Scientist: The target is an anti-sigma factor antagonist from Pseudomonadota: MNVKLTFKREDRDNQAVLLRVKGDVTIHTSPRLREELKPLFSASMKEVHVALDDVGFMDSSGIATLVEGLQWARMTGGHFVLSGLSENVRDVFELAKLDTVFDIEDSTA

The starting binder is a nanobody: QVQLQESGGGLVQAGGSLRLSCAVSGISVSTANLYWYRQAPGKQRELVAIIFSGGFTLYADSAKGRFTISRDNTKNTVYLQMDNLKPEDTAVYYCNALRGTGSYWGQGTQVTVSS

The two are predicted to dock like this:
């Protein structure tokens, strides 16, 4: 099965951006997530928000990519927010204590 | 269709060991994330261990050093080795597989640890 990862970037007021992600984040697709995510972290960007409502599957490579994003946010002084974690992904975040280091919002979309 | 069947539960004295098995059909365990959850009476279900499709594992603090998740791709089976069992490990243990948009659950196996 050919599984694609797709993205929609939505720029916001106050130097913020929303990146909507759709599909499976695997070792094969996480490089594309990294390519889309890294450029969002600039000195002028105050917030990067990644919406994962349409991400049903995330393996360890996807989680590692998000952790790298947190490091980029720290380097730029920006705020990195995640939303829309599925139950399984949220359980893994809690198990790994990542819920204590990420800003995670519930999403209705 | 995807089916998961747990086995290996039972009654064991504290300090003892059990190995739970989860036989999977309909998907390959090599391409799925595999989870062991447990639920004690009157409590919320909690994640105990995961093995990611790439083989990386994570454990709850309550399980670290005592439990080991593993898989056998040729038998399409996931295991939870539980050593040094304690009465607080008493629960129904569930296998869960996630592959793409599908999330699949077994029926559960009872583990009872007597003091």
């Amino acid at each position: 099965m050919n599984v694609k990862l797709t993205f929609k970037r939505e720029d916001r007021d106050n130097q913020a951006v929303l990146l909507r992600v759709k599909g499976d984040v695997t070792i094969h697709t996480s490089p594309r997530l990294r390519e889309e995510l890294k450029p969002l972290f600039s000195a002028s960007m105050k917030e990067v928000h990644v919406a994962l409502d349409d991400v049903g599957f995330m393996d360890s490579s996807g989680i590692a990519t998000l952790v790298e994003g947190l490091q980029w946010a720290r380097m730029t002084g920006g705020h990195f927010v995640l939303s829309g974690l599925s139950e399984n992904v949220r359980d893994v975040f809690e198990l790994a204590k990542l819920d204590t280091v990420f800003d995670i919002e519930d999403s209705t979309a | 269709q995807v089916q998961l069947q747990e086995s290996g539960g039972g009654l064991v004295q504290a300090g003892g060991s059990l190995r739970l098995s989860c036989a999977v059909s309909g998907i390959s365990v090599s391409t799925a994330n595999l989870y062991w959850y447990r639920q004690a009476p009157g409590k919320q279900r909690e994640l105990v261990a995961i093995i990611f499709s790439g083989g990386f594992t994570l454990y709850a603090d309550s399980a670290k050093g005592r439990f080991t998740i593993s898989r056998d791709n040729t038998k399409n089976t996931v295991y939870l080795q539980m050593d040094n069992l304690k009465p607080e490990d008493t629960a129904v243990y569930y296998c869960n597989a996630l592959r793409g948009t599908g999330s699949y659950w077994g029926q559960g196996t009872q583990v009872t640890v007597s003091s």

Where do they meet?

Colleague: Numbering sequentially along each chain, the site spans the target's loop residues F57 to D59 and helical S60, I63, N88, D91, V92 and L95. The binder uses all three CDR loops and its framework, including a salt bridge to target K97. All structures and outcomes here are computed, not measured.

Scientist: Each trial starts from the best design so far, the parent. What does F56→N in CDR2 do?

Colleague: Predicted binding is about the same. Asparagine replaces the ring's contact with target S60 with a hydrogen bond, apparently an even trade. The parent stays.

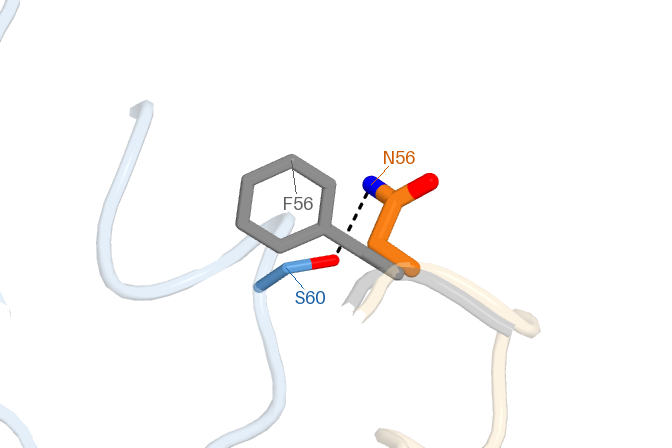
F56→N beside target S60, with the old side chain gray, the new one orange and the target blue. These views use one predicted model apiece and draw its polar contacts as dashes; the text goes by what most predictions agree on, which may be fewer bonds.

Scientist: And L58→V in CDR2 with L98→I in CDR3?

Colleague: The pair is predicted to bind far worse. Binder L58 grazes target V92, L95 and A96, while L98 rests against target F57 and N88. The variant cannot be placed reliably. Branching nearer the backbone may fit poorly, but neither change is isolated.

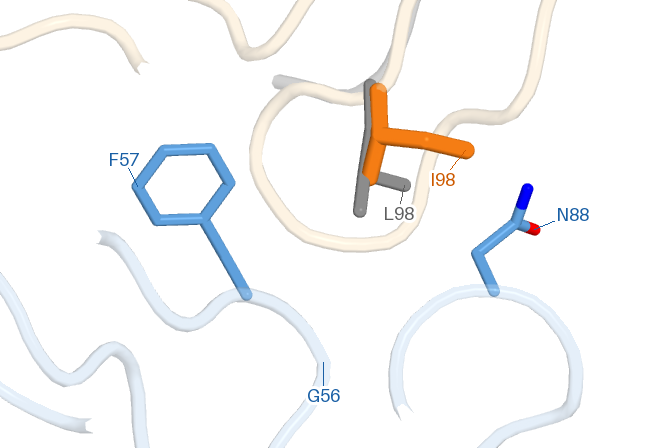
L98→I with target G56, F57 and N88.

Scientist: What about F52→S in CDR2 with G100→D in CDR3?

Colleague: That comes out far behind in the prediction, with no dependable binding arrangement. Binder F52 covers target D59, S60, I63 and V92, a surface too broad for serine. Binder G100 skims target D24, G56 and F57, so aspartate might be repelled by D24. Either could contribute.

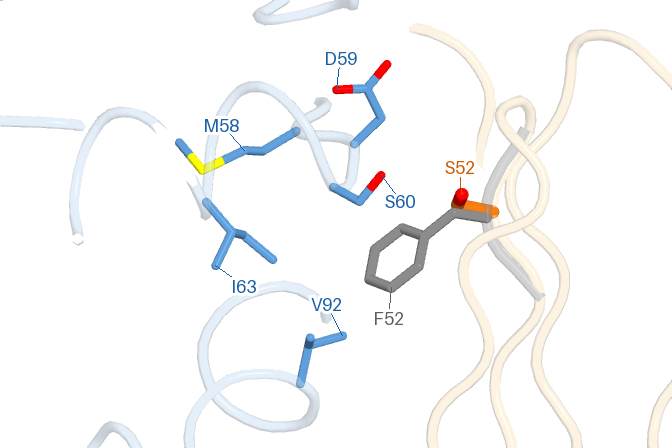
F52→S laid onto the parent's pose, with target M58, D59, S60, I63 and V92.

Scientist: How does T31→V in CDR1 fare?

Colleague: It is level with the parent in the prediction. Both side chains only brush target F57, so losing the hydroxyl probably matters little.

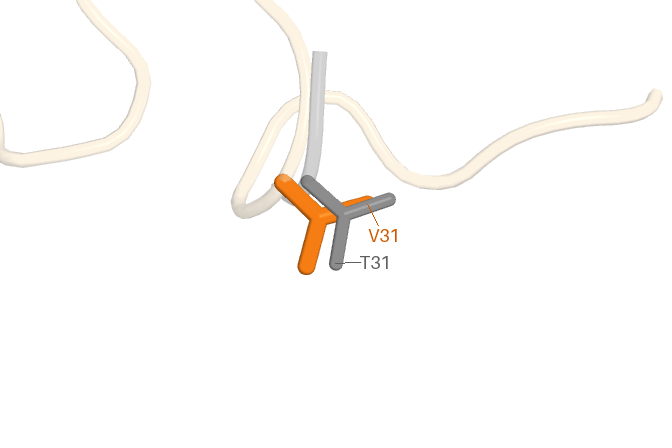
T31→V, with no target residue near enough to draw.

Scientist: And F52→W?

Colleague: Predicted binding is weaker. Phenylalanine's contacts, including target I63 and V92, give way to an uncertain placement. Tryptophan is also aromatic, but its double ring may be too bulky here.

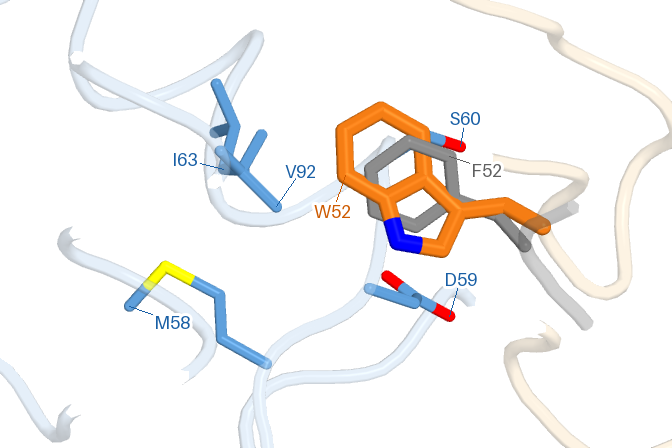
F52→W with target M58, D59, S60, I63 and V92.

Scientist: What happens with N33→I in CDR1 plus G100→N?

Colleague: This variant is predicted to bind much more weakly, and its position is unresolved. Binder N33 lies against target F57 and hydrogen-bonds to the backbone of target M58. Isoleucine's side chain cannot make that bond, a plausible cause, though this trial doesn't separate the changes.

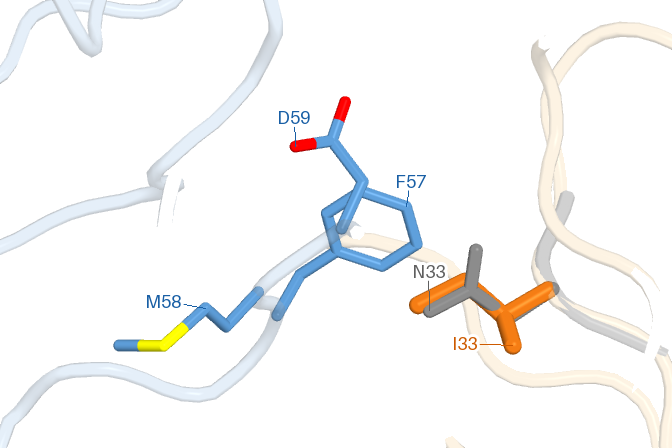
N33→I laid onto the parent's pose, with target F57, M58 and D59.

Scientist: And F52→Y with G100→N?

Colleague: The prediction is essentially unchanged. Tyrosine keeps target D59 and S60 but loses I63 and V92, while binder N100 meets target D24 and hydrogen-bonds to it. A loss and a gain may cancel. Tolerance of G100→N here also casts suspicion on N33→I.

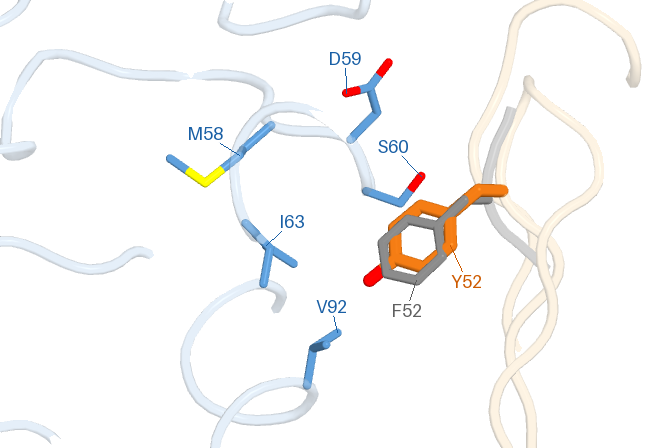
F52→Y with target M58, D59, S60, I63 and V92.

Scientist: What does Y59→Q in CDR2 do?

Colleague: Predicted binding hardly moves. Either residue just grazes target L95, suggesting that the ring contributes little to the interface.

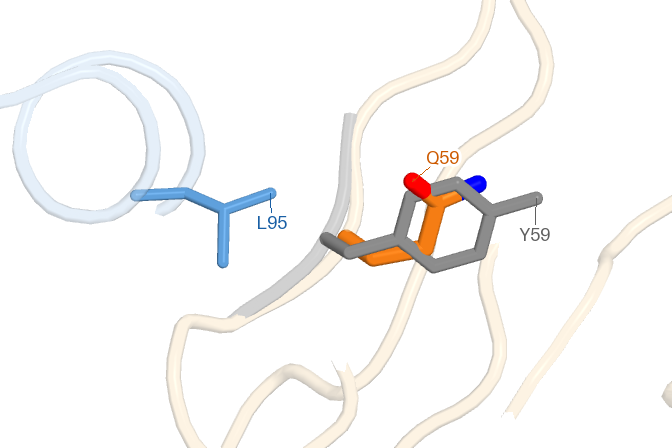
Y59→Q beside target L95.

Scientist: How about S53→D with F56→Y, both in CDR2?

Colleague: Together they come out far behind in the prediction. In the parent, binder S53 lightly touches target F57 and D59, and binder F56 leans on target S60. The variant has no trustworthy placement. Repulsion between the new aspartate and target D59 is one possible reason.

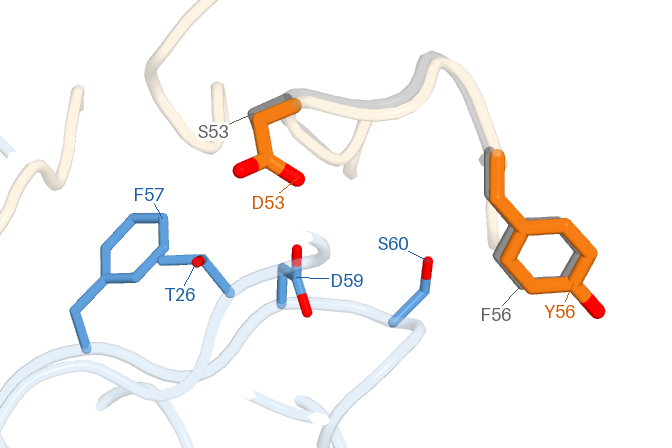
S53→D and F56→Y with target T26, F57, D59 and S60.

Scientist: And G54→E in CDR2 with L98→E?

Colleague: Predicted binding is stronger, and this replaces the starting design as parent. Binder G54 has no steady contact, whereas glutamate reaches target D59 and S60, hydrogen-bonding to the serine's side chain and backbone. Binder E98 gives up target F57, keeps N88 and bonds to S86. Binder S103 also gains a hydrogen bond to target N88. These bonds seem to outweigh having binder E54 near the like charge of target D59, but neither change can take sole credit.

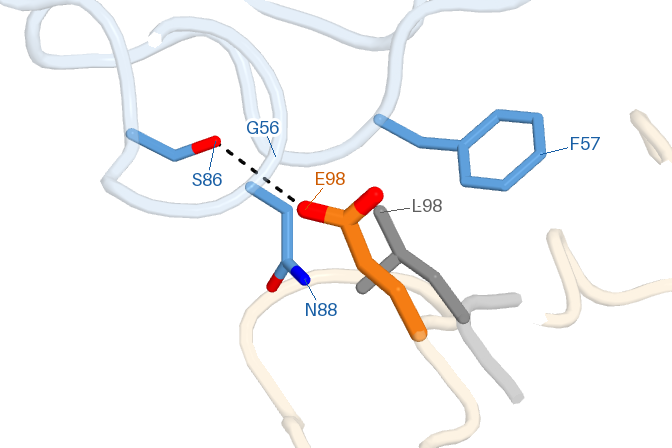
L98→E with target G56, F57, S86 and N88.

Scientist: On that parent, what do F56→L and G100→L do?

Colleague: They leave predicted binding about where it is, so neither is kept. The smaller binder L56 retains only a glancing contact with target S60, while L100 settles against target D24. The effects may offset each other, or both may be small.

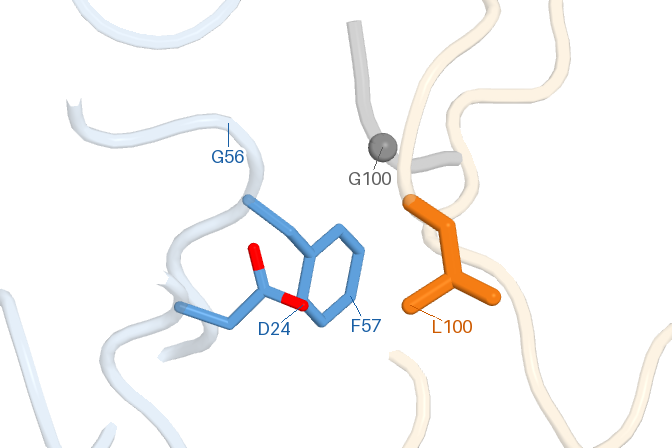
G100→L with target D24, G56 and F57.

Scientist: What about E98→H?

Colleague: It comes out ahead in the prediction and is carried forward. Histidine trades the hydrogen bond to target S86 for one to the backbone of target G56, and lies against both F57 and N88. A ring with polar nitrogens plausibly suits this mixed aromatic and polar patch. The gain comes despite binder Y37 losing its bond to target N88, and binder L58 its packing against target L95.

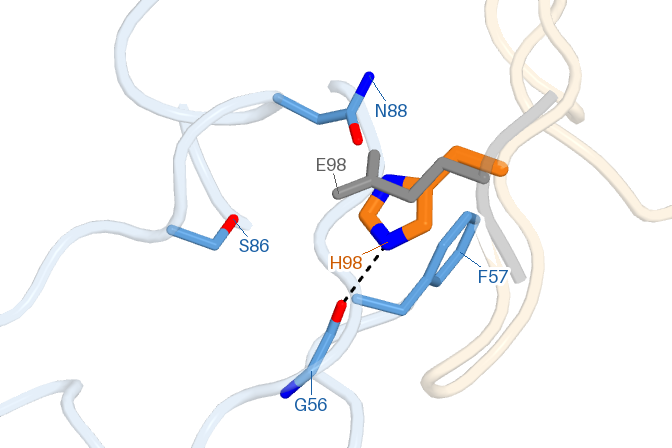
E98→H with target G56, F57, S86 and N88.

Scientist: And Y59→W with G100→Q?

Colleague: The prediction shows no real difference, so the parent stands. Tryptophan, like tyrosine, only skims target L95. Glutamine reaches target D24 more fully than glycine does, but simply touching it seems insufficient.

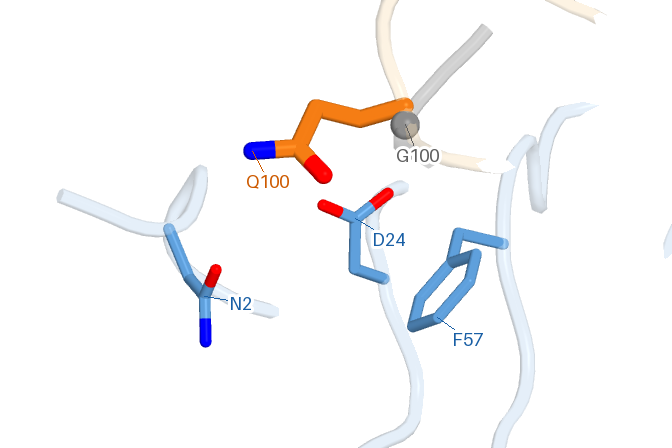
G100→Q with target N2, D24 and F57.

Scientist: How does H98→I fare?

Colleague: It is predicted to bind worse. Isoleucine still contacts target F57 and N88, but the bond to target G56 disappears, as does binder S103's bond to N88. That suggests nonpolar bulk alone supports this region less well than histidine.

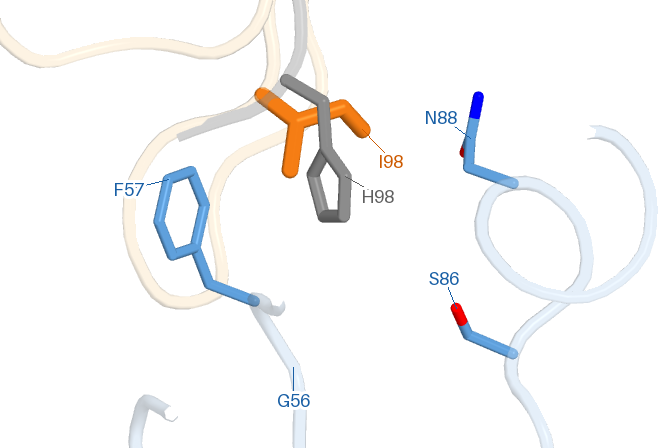
H98→I with target G56, F57, S86 and N88.

Scientist: What does G100→R do?

Colleague: The variant is predicted to bind more tightly and becomes the parent. Where glycine just brushes the surface, arginine extends to target V3 and forms a salt bridge with target D24. Leucine, asparagine and glutamine all reach D24 in paired trials without a net gain, so the positive charge, perhaps helped by length, is the likely advantage. Binder H98 loses its bond to target G56, so that bond appears dispensable here.

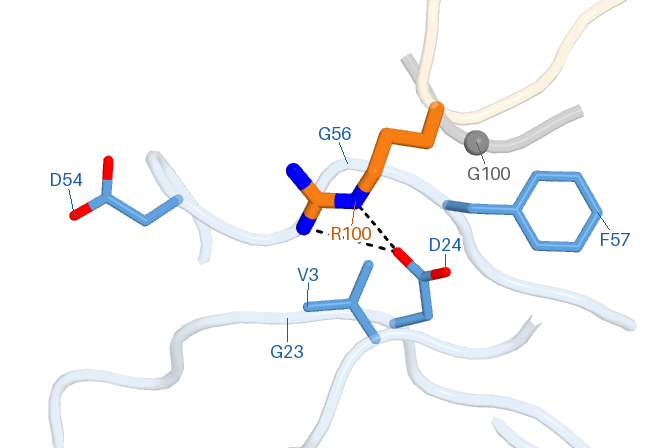
G100→R with target V3, G23, D24, D54, G56 and F57.

Scientist: And N33→V?

Colleague: Predicted binding is far weaker, with no reliable docking arrangement. Valine is near asparagine in size, but its side chain cannot bond to the backbone of target M58. This single change, consistent with the isoleucine trial, suggests that the position needs its polar group or tolerates early branching poorly.

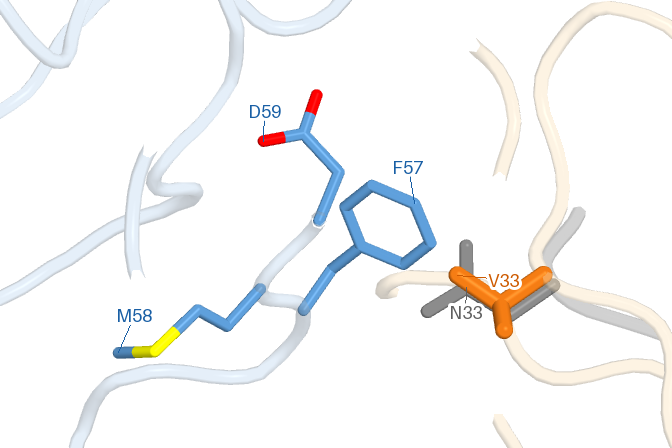
N33→V with target F57, M58 and D59.

Scientist: What about T31→K?

Colleague: It roughly ties with the parent in the prediction. Lysine, like threonine and valine, makes only faint contact with target F57, and its charge appears to find no partner.

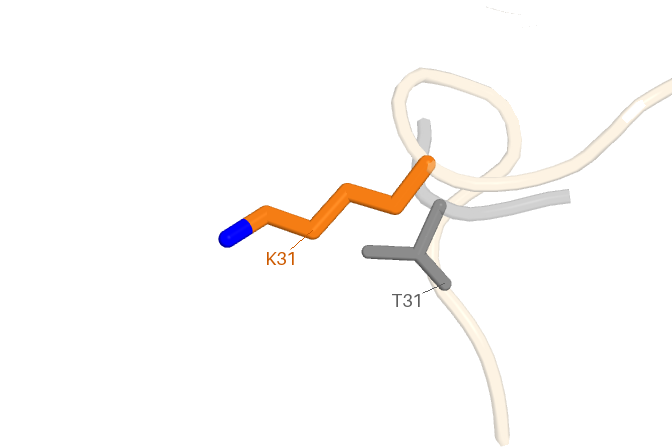
T31→K, with no target residue near enough to draw.

Scientist: And F56→Y alone?

Colleague: Predicted binding stays much the same, and the parent is retained. Both rings rest on target S60. This points to S53→D as the trouble in the earlier pair, although the parent differs between those trials.

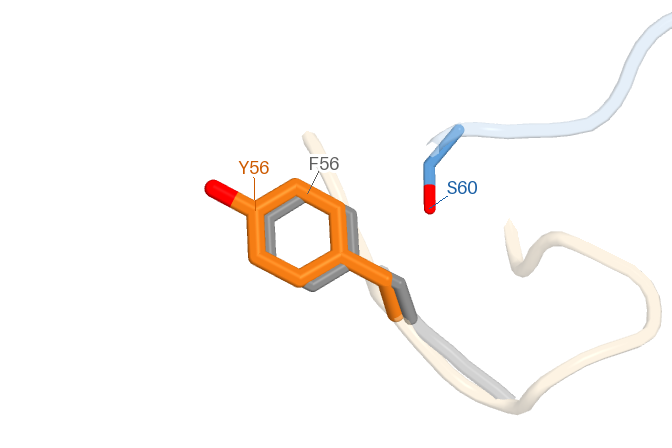
F56→Y beside target S60.

Scientist: Which design is best overall?

Colleague: The one carrying G54→E, L98→H and G100→R. It is predicted to bind far better than the start, with moderate confidence in the modelled interface: QVQLQESGGGLVQAGGSLRLSCAVSGISVSTANLYWYRQAPGKQRELVAIIFSEGFTLYADSAKGRFTISRDNTKNTVYLQMDNLKPEDTAVYYCNAHRRTGSYWGQGTQVTVSS

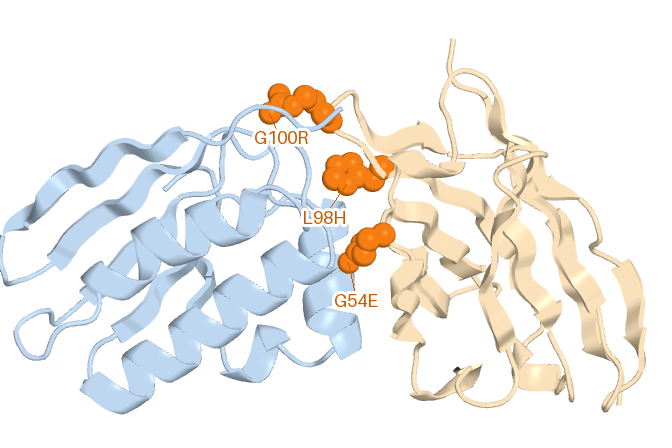
The final complex, with the target pale blue, the binder pale orange and the changed side chains E54, H98 and R100 as orange spheres.

Scientist: So what does this target want from a binder?

Colleague: The predictions favor keeping binder N33, bonded to the target's M58 backbone, and binder F52, whose ring reaches target I63 and V92. In CDR3 they favor a polar ring at 98 against target N88 and a long, positive side chain at 100 for target D24. Binder E54 adds hydrogen bonds to target S60, though its benefit is never isolated.

Other modelled contacts go untested: binder Y35, N96 and S103 meet target N88, binder Y37 and L47 engage the helix around target D91, and binder D61 pairs with target K97.

Binder positions 31, 56 and 59 look tolerant but offer no predicted gain. The predictions disfavor valine at 33, tryptophan at 52 and isoleucine at 98. With less certainty, because those changes come in pairs, they also argue against isoleucine at 33, serine at 52, and aspartate at 53 or 100, near the target's own acidic residues.